Variants of a nanobody against the cell envelope biogenesis protein OmpA

The target was the cell envelope biogenesis protein OmpA from Hymenobacteraceae, possibly a single domain of it: MKFNFFKASLSLVLCSSLMASCVSSKKYEDLQASKEALEREQAASKQKVDELSTSLKDREQKLAEMERAMNEQQKILDNLKNEVNSALQGFNQGDLSVSVKDGKVYVSMSDKLLFATGSTKVNTGGQKAINQLVDVLKKNQEVGVMVEGHTDDVSVAGGMKYMSDNWDLSVLRATEITRMMTQKGLSPDRVTPAGRSYYMPVDTGRTPEAKAKNRRTEIILTPDFSEVYKIIGLQS

The starting binder was a nanobody of 116 residues: QLQLVESGGGLVQAGGSMRLSCAASGSIYLAVIGWHRQAPGKQRELVAAILGSLTKYDDSVKGRFTISRDNTKNTVYLQMNSLKVEDTAVYYCARVRRRPVPKIYWGQGTQVTVSS

Backbone model:
Amino acid sequence: MKFNFFKASLSLVLCSSLMASCVSSKKYEDLQASKEALEREQAASKQKVDELSTSLKDREQKLAEMERAMNEQQKILDNLKNEVNSALQGFNQGDLSVSVKDGKVYVSMSDKLLFATGSTKVNTGGQKAINQLVDVLKKNQEVGVMVEGHTDDVSVAGGMKYMSDNWDLSVLRATEITRMMTQKGLSPDRVTPAGRSYYMPVDTGRTPEAKAKNRRTEIILTPDFSEVYKIIGLQS
Amino acid sequence: QLQLVESGGGLVQAGGSMRLSCAASGSIYLAVIGWHRQAPGKQRELVAAILGSLTKYDDSVKGRFTISRDNTKNTVYLQMNSLKVEDTAVYYCARVRRRPVPKIYWGQGTQVTVSS
């Protein structure tokens, strides 16, 4: 009896040890499979983080290049404005002003400075202002020029040949300024005359002072910024 | 008419330095000025360019060449350091005028010879 219980107990212990080993081995294999699945997920997540980090670095570099481009454009505009201001310092602010808007330099000249009353003929003050501006433009050969004529809302008197209204007046005055600029040595391929009639007022008031502000020629200076983008590699 | 005149070329030993100058007849501040080179039997290639404070370099010269300008003299410089035999070429200064028709103004060129 003692030998049979010992043999039965040994068989039961051996079977329990083999079953515990089989369950432990199966549980170990299941845990190992779960570990390997988690490791693959971690590796995939690390790869996504690395890809996003690279993409972020590339975007940050492009933003820095865009900031460099914008800063250089502003420097070009400020330098051009300062040169124009220096050349035109001898004129009253009411007669002539210089500003920067939308990537362009605007030189606004009153009709009083440029023309005799109701005339398209440039007077002596206008000739001086245009000569000094042309000297700056000859030094800055990469700058495009538009001469834009503006009137007030007062109708043009009849009886002038080739001048029926404020459209005609504004274009003819811009044309005379353009002719003067080219006669002073500005290359004709750089300058465009245009007229806006009275439809682009700077002051919508009805006072003589408001109308005087609207009677103006705007000489619009446009640097070519395309080369800024080419140099920094944003465009070809 | 815009003119460009190069100077400063010559013979130099490998590892040496040289500075090229490009004198322009007009303002260079708003202009793109470039240095190009043409080795024997090769096409002319851009080496460096400058516009305002912006510079661009060919990969083969980065860290060795420096482009700069002096607006008061209307002059662009190319400082060439750690010269290699492969840098042997005629170096040209160029300026682009885009309006109304694109045109490139070239200098006459200056020979740079790097001996081993």

The site comprised target helices spanning roughly E65 to E83 and S226 to I231, a loop from N140 to V143, and the surroundings of D189 and D224. Numbering is sequential along each chain and follows no antibody scheme. The nanobody's CDR1 lay against target I76, N79 and N140, its CDR2 covered E72, V228 and I231, and its CDR3 arginines paired with E142, D189 and E227. All structures and outcomes here were computed, and none was measured by experiment.

The first mutant carried R97->L in CDR3, where the arginine had formed a salt bridge with target D189. Against the target, it was predicted to be about level with the starting design, which remained the incumbent. The leucine rested on target Q141 and E142, while binder S27 lost its hydrogen bond to the backbone of target K139. The new packing may have offset these losses.

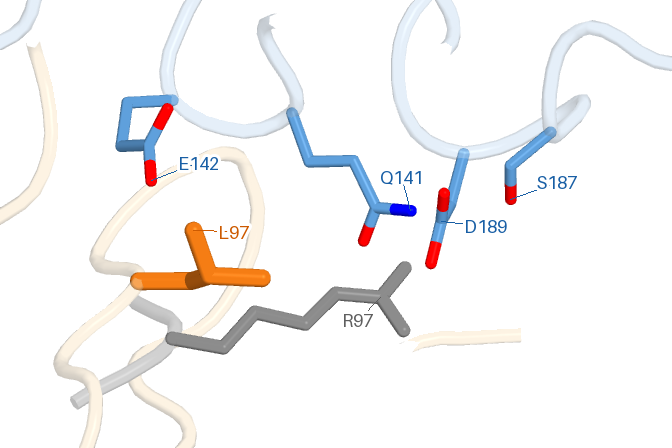
R97->L is shown with the old side chain gray, the new one orange, and target Q141, E142, S187 and D189 blue. Each close-up shows one of several predicted models, with close polar atoms joined by dashes; the description keeps to bonds found in a majority of the models.

Next came Y29->W/A49->W/L51->F/S53->N. Binder Y29 had touched target N79, A49 had no steady partner, L51 lay against target E227, V228 and I231, and S53 hydrogen-bonded to target E72. The predicted binding call was a large gain, and this mutant became the incumbent. In a shifted pose, W29 packed against target I76, N79 and N140 and hydrogen-bonded to N140. W49 reached target I232, F51 met target I76, F225 and V228, and N53 kept the bonds to target E72 while adding packing. The larger aromatics probably covered more hydrophobic surface, but no single change could take the credit.

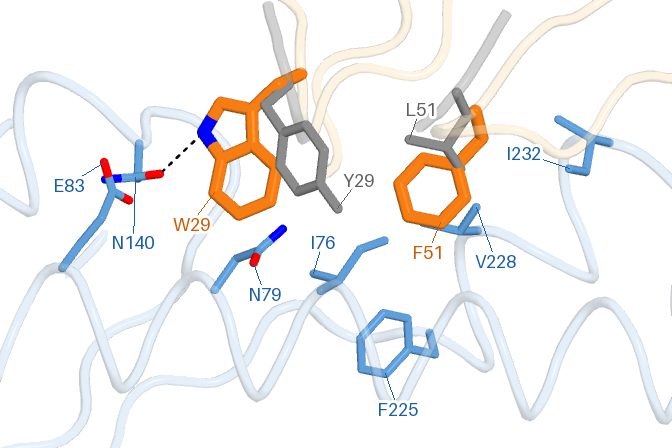
Y29->W and L51->F are shown with target I76, N79, N140, F225 and V228.

L30->Y/F51->L altered a CDR1 leucine that touched target I76 and E142, and the CDR2 phenylalanine lying on target I76, F225 and V228. The computed effect was favorable for binding, and both changes were carried forward. The pose moved again. Y30 settled among target I76, L80, N140 and V143, with hydrogen bonds to N79, E83 and the backbone of L80. L51 retained only target I76, and binder W29 lost its hold on target I76 and N140. Tyrosine seemed well suited to a hydrophobic recess with a polar edge, although its contribution was not separated from that of position 51.

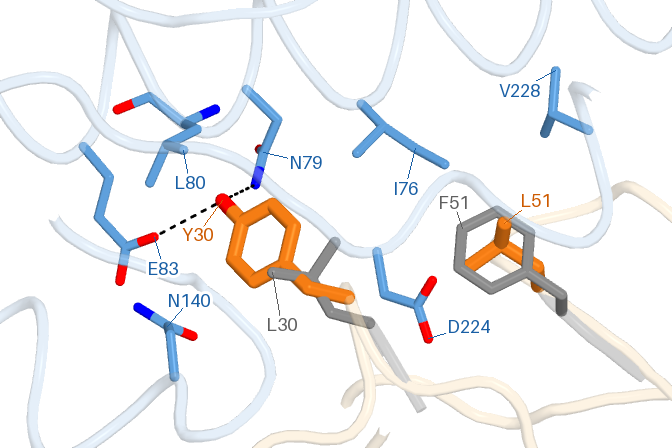
L30->Y/F51->L is shown with target I76, N79, L80, E83, N140 and V228.

Y30->L/A31->R replaced that tyrosine and the neighboring alanine, which rested on target E142. The prediction was a large regression from the incumbent. The mutant could not be placed reliably on the target. Losing the tyrosine's hydrogen bonds or crowding an arginine into the alanine's space could each have contributed.

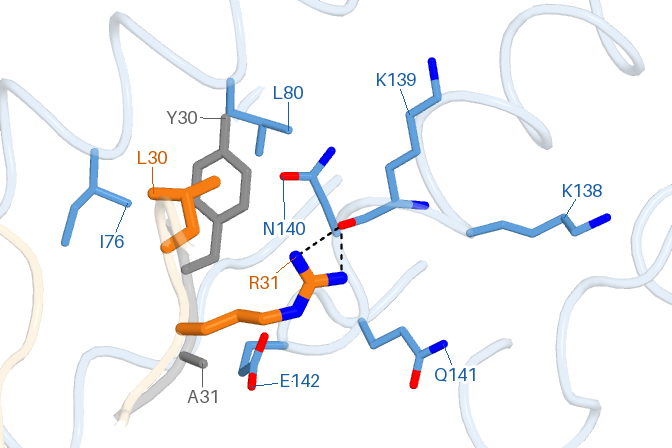
Y30->L/A31->R is shown with target I76, L80, N140, Q141 and E142.

Y30->L/W49->A paired the same CDR1 change with removal of the tryptophan, which by then lay on target E227 and I231. The modelled binding call was a large loss. No dependable pose emerged. Both positions had returned to their starting residues, suggesting that at least one of these aromatics mattered to the incumbent's advantage.

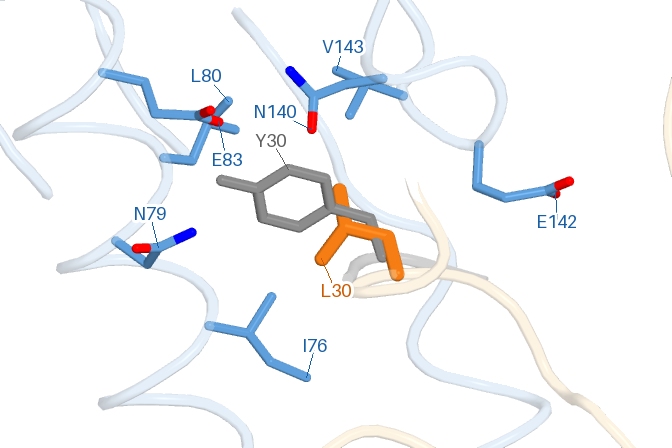
Y30->L is shown with target I76, N79, L80, E83 and V143.

L51->I exchanged the CDR2 leucine touching target I76 for its isomer. The predicted effect was unfavorable for binding. Isoleucine still touched I76, so the contacts did not explain the result. Branching closer to the backbone may have made the fit less comfortable.

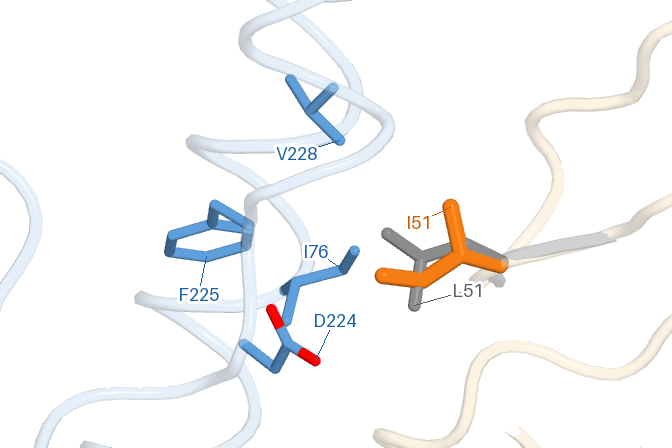
L51->I is shown with target I76, D224, F225 and V228.

L51->H put an imidazole at the same contact with target I76. This mutant was computed to fall far behind the incumbent. Its position on the target was uncertain. Since the bulkier phenylalanine had been accommodated earlier, polarity beside a hydrophobic patch seemed a likelier cause than size.

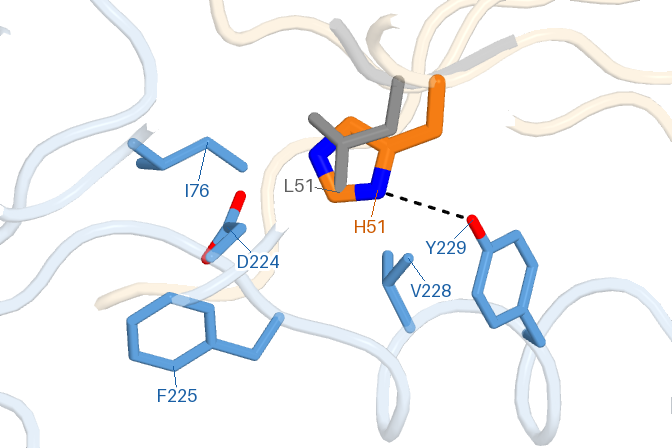
L51->H is shown with target I76, F225, V228 and Y229.

W29->Y restored the starting residue at a CDR1 position where tryptophan now touched only target N79. The predicted binding call was a gain, and the mutant became the incumbent. Tyrosine packed against both I76 and N79 on the target helix, so the smaller ring probably fitted this pose better. Tryptophan had arrived in a successful group of changes, but that had not made it the best residue once its neighbors changed.

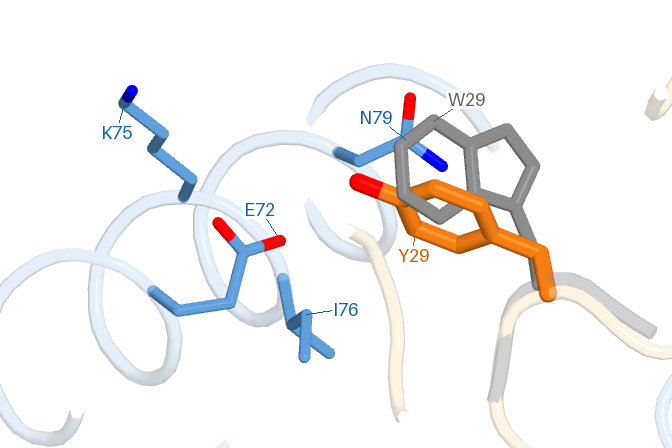
W29->Y is shown with target E72, K75, I76 and N79.

R97->L was then made in the new incumbent, again removing the salt bridge to target D189. The computed effect was neutral for binding, and arginine stayed. Leucine once more lay on target Q141 and E142. Binder R99 took over from P100 in packing against target D189, and Y30 added packing on target E83. Such small adjustments may have compensated for the missing charge pair.

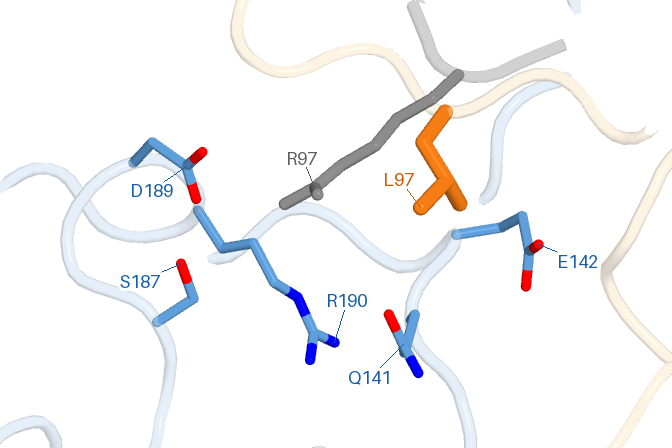
R97->L is shown with target Q141, E142, D189 and R190.

Y30->K/G52->S/N53->S/K56->S changed the tyrosine in its recess and three CDR2 residues. G52 had grazed target E72 and I76, the N53 backbone had hydrogen-bonded to target E72, and K56 had formed a salt bridge with target E65. The prediction was a steep regression from the incumbent. No trustworthy pose was found. Lysine would be a poor substitute for a phenol ring, but the blame could not be apportioned among the changes.

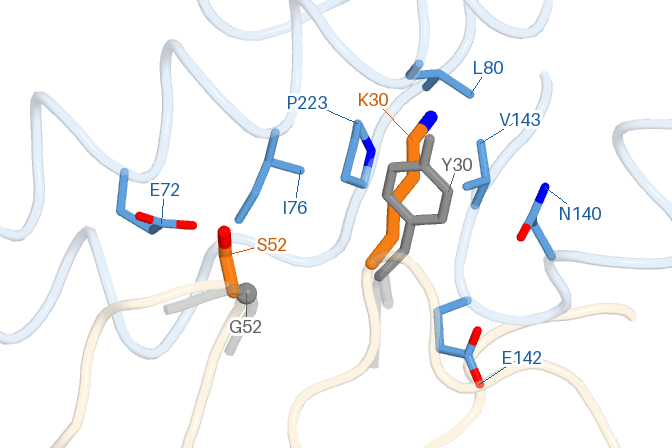
Y30->K and G52->S are shown with target E72, I76, L80, N140 and V143, with the mutant laid onto the earlier design's pose.

G52->W/R95->L/R98->H/P100->S altered the same glycine and much of CDR3. R95 and R98 had formed salt bridges with target E142 and D224 respectively, and P100 had rested on target D189. The modelled binding call was a heavy loss. The mutant had no reliable placement. A clash from the tryptophan and the loss of charge pairing with an acidic surface were both plausible causes.

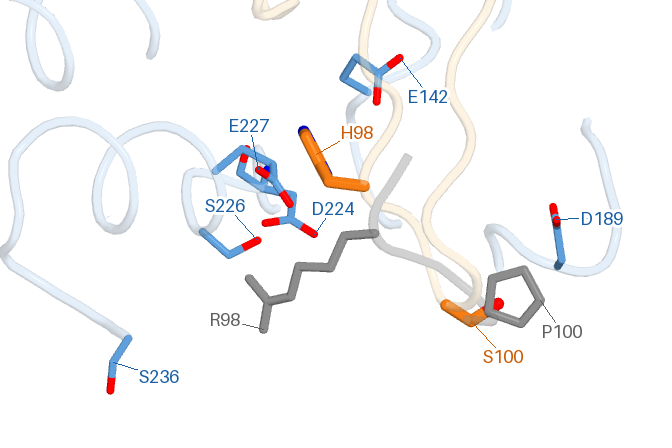
R98->H and P100->S are shown with target E142, D189, D224 and E227.

R97->G removed altogether the side chain that paired with target D189. The predicted effect was neutral for binding, and the incumbent stood. Glycine only brushed target D224 and S226. Elsewhere, contacts were traded: the backbone of binder L2 bonded to target Q141, for example, while S27 lost its bond to target N140. With both leucine and glycine tolerated, this salt bridge appeared dispensable.

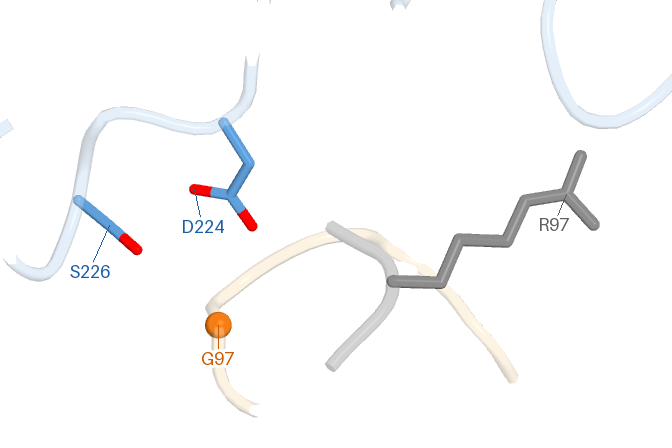
R97->G is shown with target D224 and S226, with the old binder laid onto the new pose.

G52->K changed only the glycine that skimmed target E72 and I76. The mutant was computed to be far worse than the incumbent. It yielded no convincing pose, despite the prospect of pairing lysine with E72. There was probably too little room against the helix, or the CDR2 turn needed a backbone conformation that favors glycine.

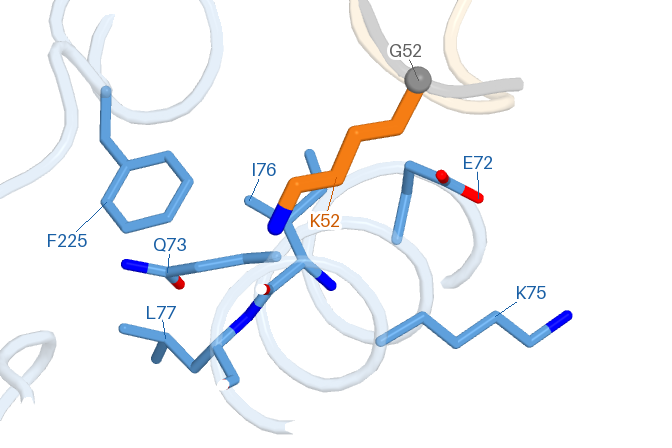
G52->K is shown with target E72, Q73, K75 and I76, with the mutant laid onto the earlier design's pose.

Y30->E replaced the ring that packed among target I76, L80, N140 and V143 and bonded to N79 and E83. The predicted binding call was a large loss. The complex could not be modelled with confidence. This change isolated position 30, where a carboxylate would presumably be costly to bury and be repelled by target E83.

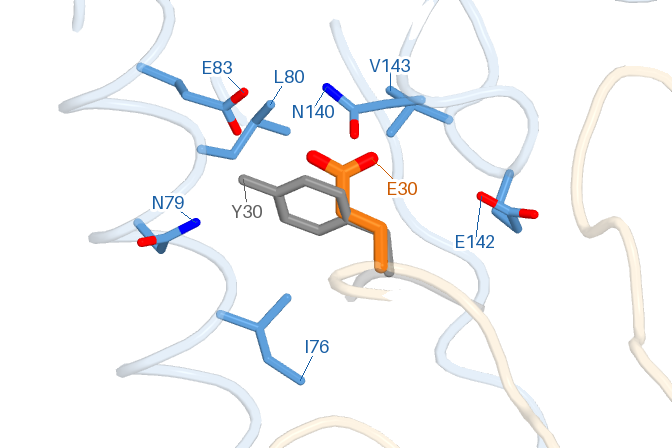
Y30->E is shown with target I76, N79, L80 and E83, with the mutant laid onto the earlier design's pose.

Y30->A/W49->A cut both the tyrosine in the recess and the tryptophan on target E227 and I231 back to methyl groups. The computed effect was strongly unfavorable for binding. Again no secure pose emerged. As when leucine occupied position 30, removing both aromatics probably cost too much packing.

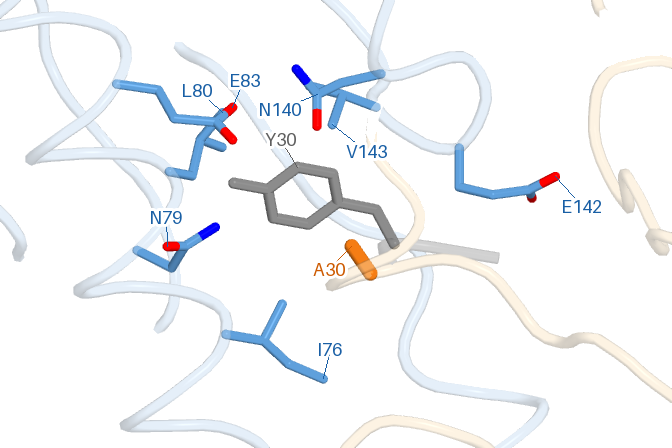
Y30->A is shown with target I76, L80, E83, N140 and V143.

S27->T/V32->I enlarged two CDR1 residues, a serine hydrogen-bonded to target N140 and a valine touching target E227. The prediction was essentially no change from the incumbent, which was retained. T27 kept its bond and added one to the backbone of target K139, while I32 reached target D224 as well as E227. These additions may have been too exposed to contribute much.

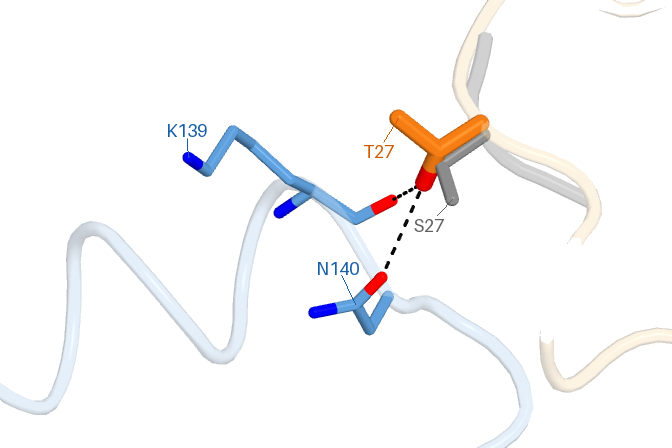
S27->T is shown with target K139 and N140.

Y30->L/L51->F/N53->G/R99->K changed the recessed tyrosine, the leucine on target I76, the asparagine bonded through its backbone to target E72, and an arginine that scarcely reached target D189. The predicted binding call was a large loss. L30 touched only target I76 and N140, with none of the tyrosine's hydrogen bonds. F51 spread over target E72, I76, F225 and V228, G53 kept the backbone bond, and K99 engaged target D224. The poorly filled recess was a likely cause, consistent with the other replacements of Y30, though it was not isolated here.

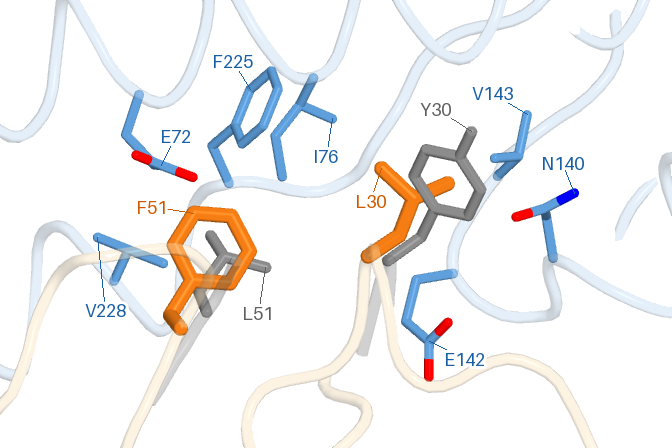
Y30->L and L51->F are shown with target E72, I76, N140, F225 and V228.

The best design overall was the incumbent established by W29->Y. It differed from the start by L30->Y/A49->W/S53->N and was predicted to bind far better, with a confidently modelled interface.

Its sequence was: QLQLVESGGGLVQAGGSMRLSCAASGSIYYAVIGWHRQAPGKQRELVAWILGNLTKYDDSVKGRFTISRDNTKNTVYLQMNSLKVEDTAVYYCARVRRRPVPKIYWGQGTQVTVSS

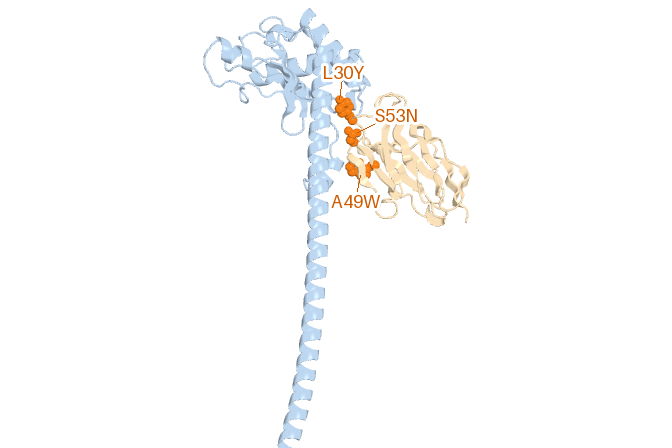
The whole final complex is shown with the target pale blue, the binder pale orange, and the side chains that differ from the start as orange spheres.

The predictions favored a binder built around tyrosine at position 30, able both to pack among target I76, L80 and V143 and to hydrogen-bond to N79 and E83. Beside it, on target I76, they preferred tyrosine to tryptophan at binder position 29 and leucine to isoleucine or histidine at 51, with glycine kept at 52. The best design also had W49 on target E227 and I231 and the N53 backbone on target E72, although neither position was tested alone. Binder K56, R95 and R98 met the target's acidic E65, E142 and D224, but the evidence for those positive charges likewise came only from combined changes. Position 97 was tolerant, and slightly larger residues at 27 and 32 brought no predicted benefit. What the predictions most clearly disfavored was giving up the tyrosine at 30, placing a polar ring at 51, or putting a long side chain at 52.